Scientist: The target is phage baseplate assembly protein V from Oceanospirillales, possibly just one domain.

Target sequence: MNQAYRLGELERRLNGMVMVGTILAVDHTSRKLRVQVGEIRTAWLAWPVEMGRNFRRWRPLREGQQVVLVSPSGDPAQAVIAGMLYSSALSAPSDNPDLDLVEFEDGARFQYDSAAHEYLSETGGSRITMDRDRILLSSNGSTLELDASGVKINGSSLTHNGTDVGDSHRHGGVASGSSNTDTPV

Starting minibinder: SDEIEEAFDELFDEYGFTDEQKKAVLDALRNADLDDEDELLEVAAFALFIAVMNEIKANGGSGEITEEQLEELKEFSEELKKEILKIFIEAQQ

Backbone model:
Amino acid sequence: MNQAYRLGELERRLNGMVMVGTILAVDHTSRKLRVQVGEIRTAWLAWPVEMGRNFRRWRPLREGQQVVLVSPSGDPAQAVIAGMLYSSALSAPSDNPDLDLVEFEDGARFQYDSAAHEYLSETGGSRITMDRDRILLSSNGSTLELDASGVKINGSSLTHNGTDVGDSHRHGGVASGSSNTDTPV
Amino acid sequence: SDEIEEAFDELFDEYGFTDEQKKAVLDALRNADLDDEDELLEVAAFALFIAVMNEIKANGGSGEITEEQLEELKEFSEELKKEILKIFIEAQQ
């Protein structure tokens, strides 16, 4: 093997060892993706996963996302994703350093704000919030609120198995008279 | 050698490596078998990865690498490649 050939091979490997590119395609069935790096396109590559002792997460990467690839052999077909980046096309959903946030394309979000000490989960007209003083469930005009003053339920009705137990409930099986029941105990 | 290490030190200064980053790469180079292609490639990969991390940090940690930064990384990569190939050629003599 002559020196010119070895230099060419070394050069090719160097070009492929660390790369920055943009995800071109994702295949959810094989759980692989392809990356565009300048003029070249990688083979189908595995993506990083989130897994712990007792859980697995399904969070596929997507087209247009910028990534850092490493391949110790210099072979792009053996590259792995070492970093996942925001890009101008897929920017960060926040600049608030106190926020842990998941934002979905349909506008749903899950977040914790450590400055406000507030958990929020929200989709459409439905919302759950919890801070140091209060838990609030809210959906389309109905609320359930827990705080130091008690439990407050508001909405058009409060039912148990279809029977009204809210402010309009009634009791049957009583005769008319001048007496009221005692207060609840 | 001192000459090789000086060339890398100058390259790394030009591209904004910290003293700690330079020391890490130069230590890796000192420990590498310069006749071994795989060990040379590992040093090069380490240096290039540091350069990528520096560009990410330059964006305030947002992780966005701009087209201008990609061009700077390409320039660094070409200079780094030149120095690695020079070492490889000299080791063959």

Every structure and outcome here is computed, and no binding is measured.

Does editing the binder with L48V/L85W favour or disfavour binding?

Colleague: It disfavours predicted binding, so the starting design remains the reference. Binder L48 rests on target V18, and L85 on target L7 and L10. The variant cannot be placed reliably; a shorter valine or a bulkier tryptophan could spoil these hydrophobic fits.

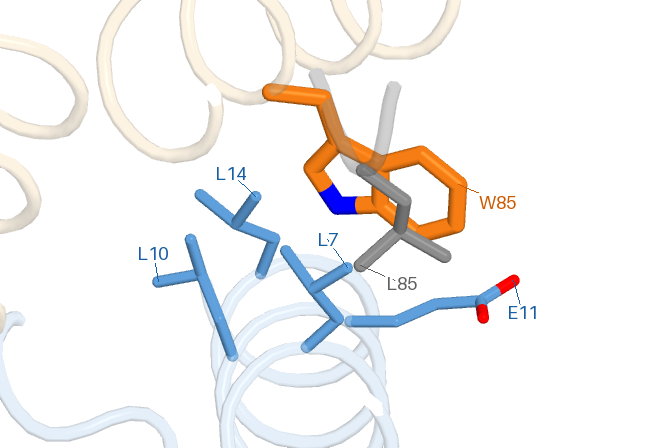
L85W beside target L7, L10, E11 and L14, with the old side chain gray, the new orange and target residues blue. In every panel, a dashed line is a polar contact in that particular model; some don't hold up in repeat predictions, and the text doesn't count them.

Scientist: Would D38E leave binding unaffected?

Colleague: No, predicted binding rises, making this the reference. Both acids pair with target R13, but glutamate's longer reach may allow the accompanying shift in pose. Binder D35 gains a salt bridge and backbone hydrogen bond to target R6, while binder A44 replaces L41 and A45 against target M17.

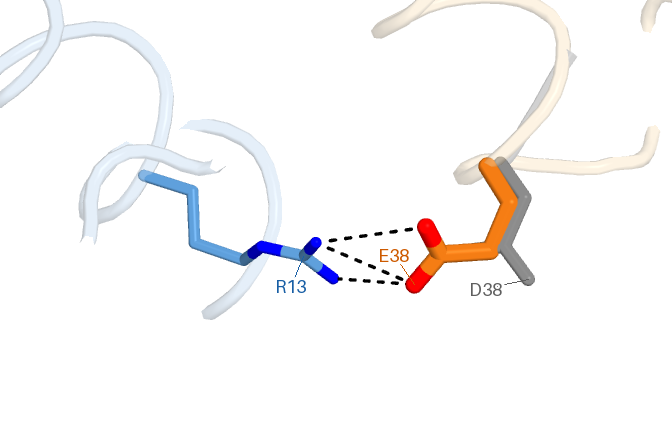
D38E near target R13, with the old binder overlaid on the new pose.

Scientist: Is binding impaired by D35K/E78Q?

Colleague: Yes, in the model, so the reference stands. Lysine loses aspartate's bonds to target R6, perhaps because like charges repel. Binder position 78 also loses its marginal contact with target N15, and the effects aren't separated.

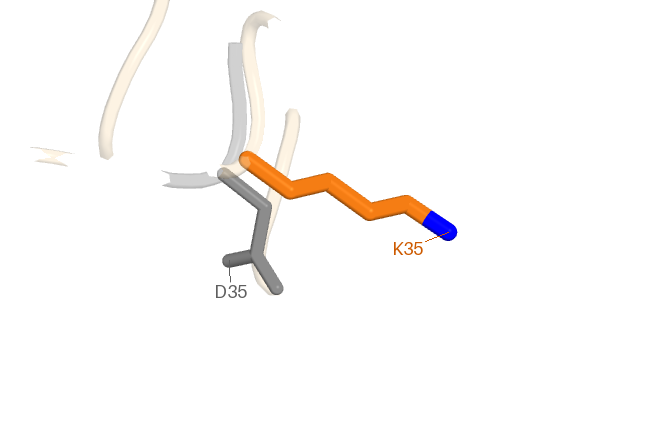
D35K, with the old binder overlaid on the new pose and no target residue close enough to draw.

Scientist: Does G63L/S77A reduce affinity?

Colleague: No, predicted affinity increases, and both edits join the reference. Binder loop residue G63 only grazes the target, whereas leucine lies against target P48 and forms a backbone-to-backbone hydrogen bond with M84. That plausibly anchors the loop, though A77, just brushing target V18, may contribute.

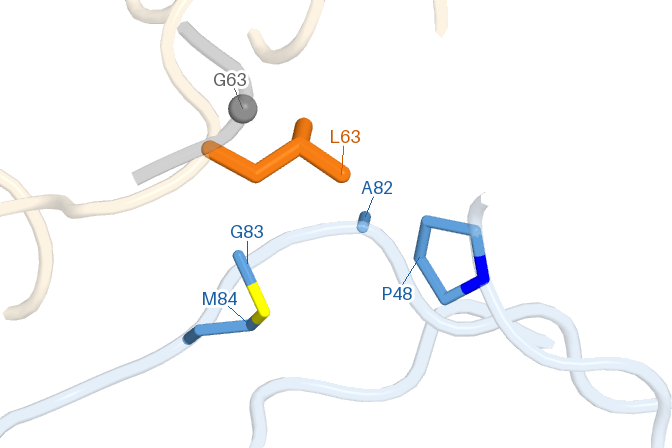
G63L beside target P48, A82, G83 and M84.

Scientist: How does L70I affect binding?

Colleague: It disfavours predicted binding and is dropped. In binder helix 4, leucine covers target V20 and V68; isoleucine keeps V68 but trades V20 for L85. Binder K74 picks up V20, while L48 loses target V70. Branching nearer the backbone may fit less well here.

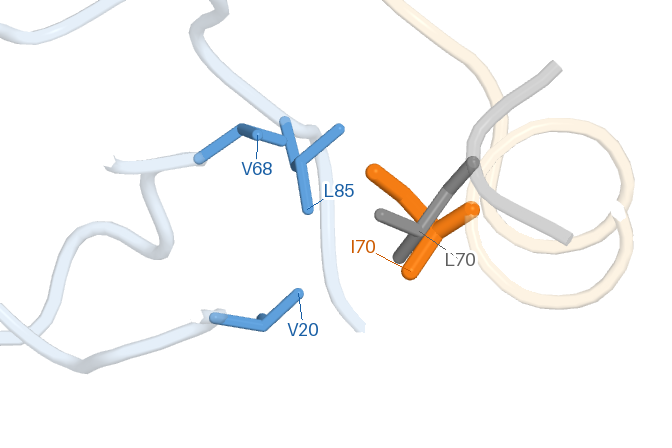
L70I among target V20, V68 and L85.

Scientist: Is it true that L48M/T66V leaves binding unchanged?

Colleague: No, predicted binding drops sharply, and we keep the reference. Binder L48 sits against target M17, V18 and V70, while T66 skims target L85. No dependable complex emerges. Flexible methionine may fill that patch poorly, but either edit could be responsible.

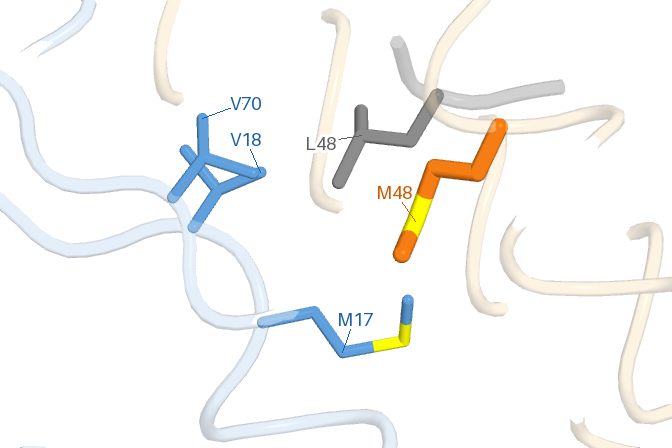
L48M near target M17, V18 and V70, with the variant overlaid on the earlier pose.

Scientist: Does D35Q impair binding?

Colleague: No, predicted binding is preserved, and the reference keeps aspartate. Glutamine loses the salt bridge to target R6 but retains the backbone hydrogen bond. The negative charge thus seems dispensable, and lysine's earlier trouble may reflect its positive charge or the lost hydrogen bond.

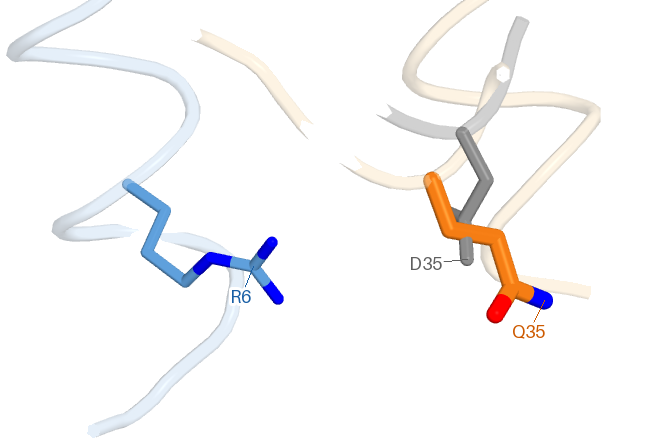
D35Q beside target R6.

Scientist: Does E37P/I65W lower affinity?

Colleague: No, modelled affinity increases, giving a new reference. Proline in binder helix 3 gives up a salt bridge to target R6 but still touches L10. Tryptophan keeps isoleucine's contacts with target V68, G83 and M84, loses L85, and both lies against A82 and hydrogen-bonds to its backbone. A broad ring with a hydrogen-bond donor plausibly suits this strand surface, though proline may share the credit.

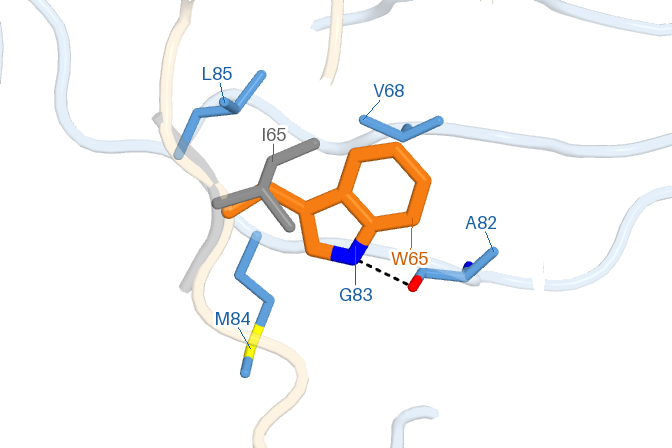
I65W with target V68, A82, G83, M84 and L85.

Scientist: Comment on whether L41E/L48N favours binding.

Colleague: It strongly disfavours predicted binding and is discarded. Binder L41 nestles against target L10, R13 and L14, and L48 against M17 and V18. The variant has no trustworthy placement, probably because burying polar groups on this greasy surface costs them their water.

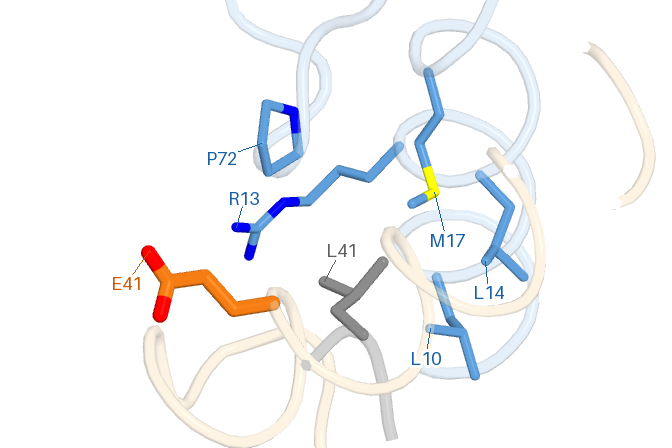
L41E near target L10, R13, L14, M17 and P72, with the variant overlaid on the earlier pose.

Scientist: Would binding be unaffected by L48D/L63G?

Colleague: No, predicted binding falls steeply, so the reference holds. Aspartate brings a charge to the spot facing target M17 and V18, and glycine removes the side chain resting on target P48. Either could explain why the model finds no convincing arrangement.

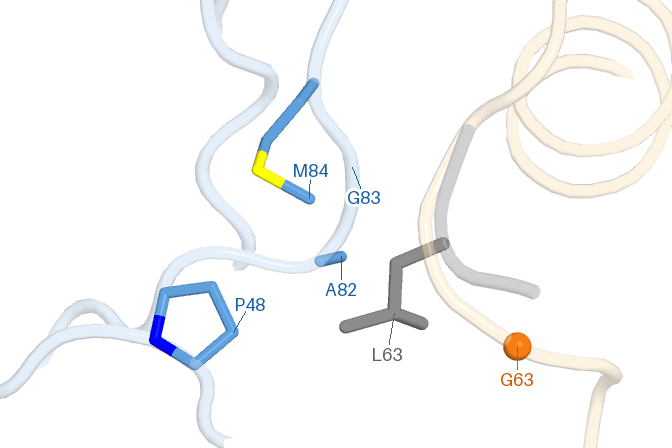
L63G near target P48, A82, G83 and M84.

Scientist: Is binding impaired by L41Q/K81S?

Colleague: Yes, severely in the prediction, and neither is kept. Glutamine hydrogen-bonds to target R13 and still touches L10, but loses L14. Serine retains lysine's contacts with target L14 and N15 but not its salt bridge to E11. Neighbouring contacts rearrange too. The new hydrogen bond apparently cannot offset the losses.

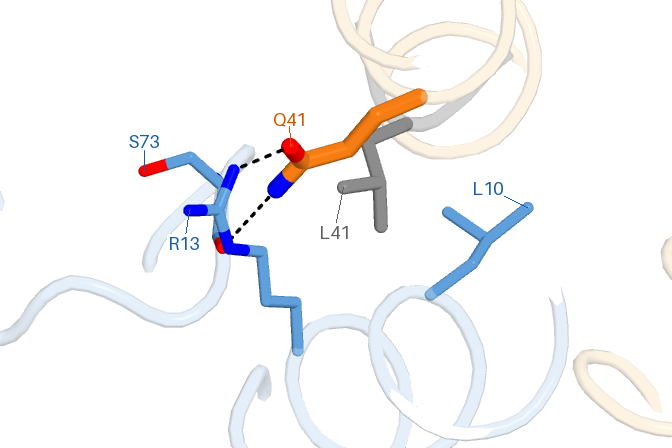
L41Q near target L10, R13 and S73, with the old binder overlaid on the new pose.

Scientist: Does A45G/W65F reduce affinity?

Colleague: Yes, predicted affinity decreases greatly, leaving the reference unchanged. Glycine loosens alanine's contact with target P72. Phenylalanine keeps target G83 and the backbone bond to M84, but loses V68 and A82. Its smaller ring also lacks the NH needed to bond with A82's backbone.

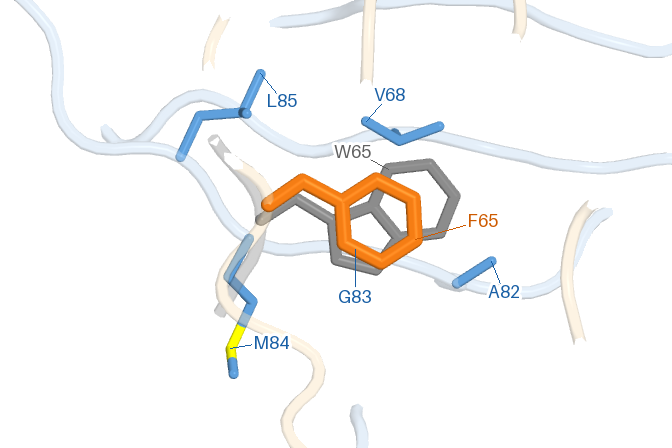
W65F beside target V68, A82, G83, M84 and L85.

Scientist: Does A45G/L48I favour or disfavour binding?

Colleague: It favours predicted binding and becomes the reference. Glycine again only brushes target M17 and P72, while isoleucine holds M17 and V18 as leucine does. Binder V52, W65 and A77 gain contacts with target V70, L85 and V18, respectively, suggesting a snugger fit. Neither edit is isolated, but glycine's presence here points to W65F as the previous round's likelier problem.

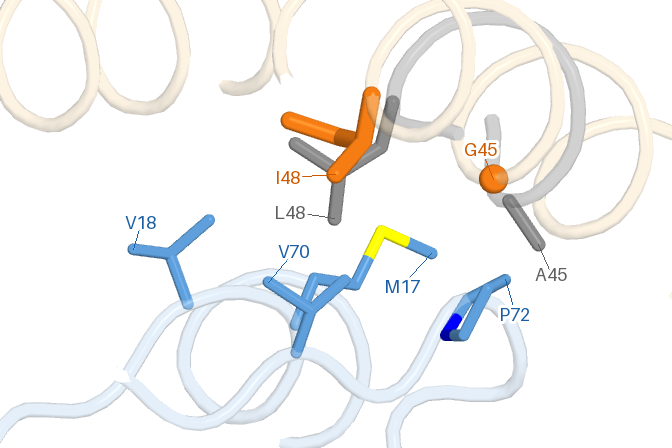
L48I/A45G among target M17, V18, V70 and P72.

Scientist: Would I84V leave binding as it is?

Colleague: Yes, essentially unaffected in the model, so isoleucine stays. Both side chains reach target L10 and L14 from binder helix 4, suggesting the extra carbon matters little.

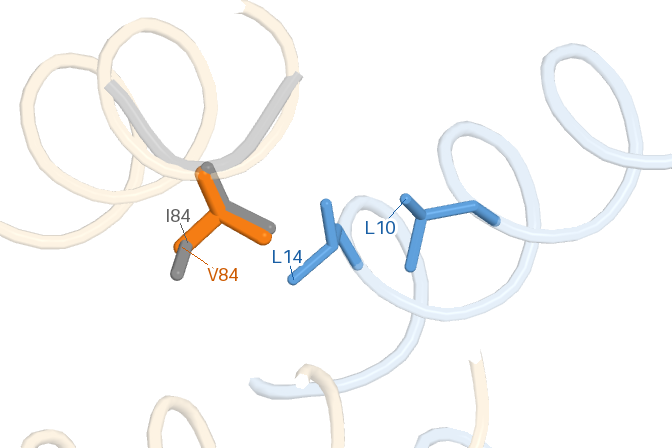
I84V against target L10 and L14.

Scientist: Is binding harmed by E64S/Q69D?

Colleague: Yes, predicted binding is badly impaired, and both are dropped. Binder E64 only grazes target M84 and Y86, and Q69 has no persistent contact, yet the variant cannot be positioned reliably. The contacts don't explain this.

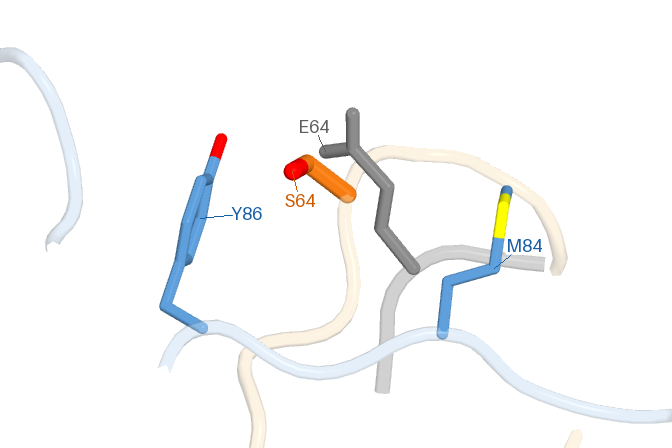
E64S near target M84 and Y86, with the variant overlaid on the earlier pose.

Scientist: Does E72Q/E78K reduce affinity?

Colleague: No, predicted affinity seems steady, and the reference stays. Neither helix 4 position engages the target consistently before or after, which may explain the tolerance. Binder Q92 loses a hydrogen bond to target Q3, with little apparent cost.

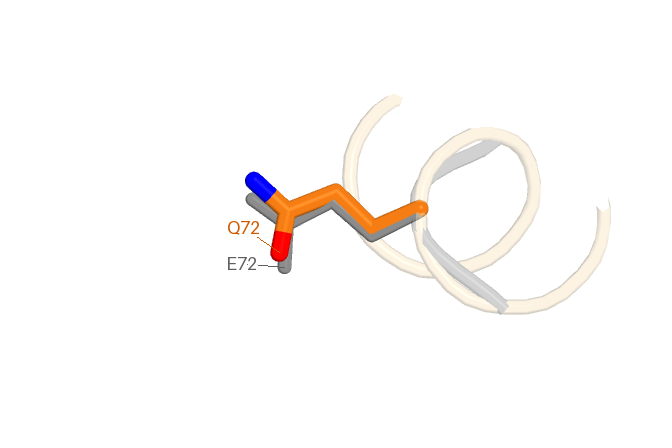
E72Q, with no target residue close enough to draw.

Scientist: Which design is best overall, and what does this target want?

Colleague: The best carries E37P/D38E/A45G/L48I/G63L/S77A/I65W. It is predicted to bind far better than the start, with a confidently modelled interface.

Final sequence: SDEIEEAFDELFDEYGFTDEQKKAVLDALRNADLDDPEELLEVAGFAIFIAVMNEIKANGGSLEWTEEQLEELKEFAEELKKEILKIFIEAQQ

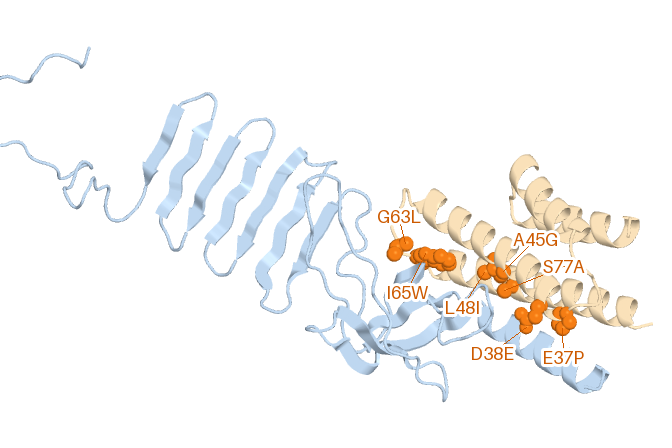
The final complex, with the target pale blue, the binder pale orange and side chains differing from the start as orange spheres.

Colleague: The predictions favour hydrophobic cover for the target's helix and strands. Binder L41, I84, L85 and F88 cover the helical face around target L7, L10 and L14, while I48 meets target M17 and V18. In the loop, they favour L63 against target P48 and W65 against V68 and A82, both backbone-bonded to M84, with leucine nearby at binder position 70. Among polar contacts, the best design pairs binder E38 with target R13 and K81 with target E11, while binder position 35 accepts aspartate or glutamine.

The predictions argue against polar residues at binder positions 41 and 48, lysine at 35, and smaller side chains at 63 and 65. Shape may matter too, since variants with valine or methionine at 48 fare poorly. All these warnings come from paired edits, so individual blame remains uncertain.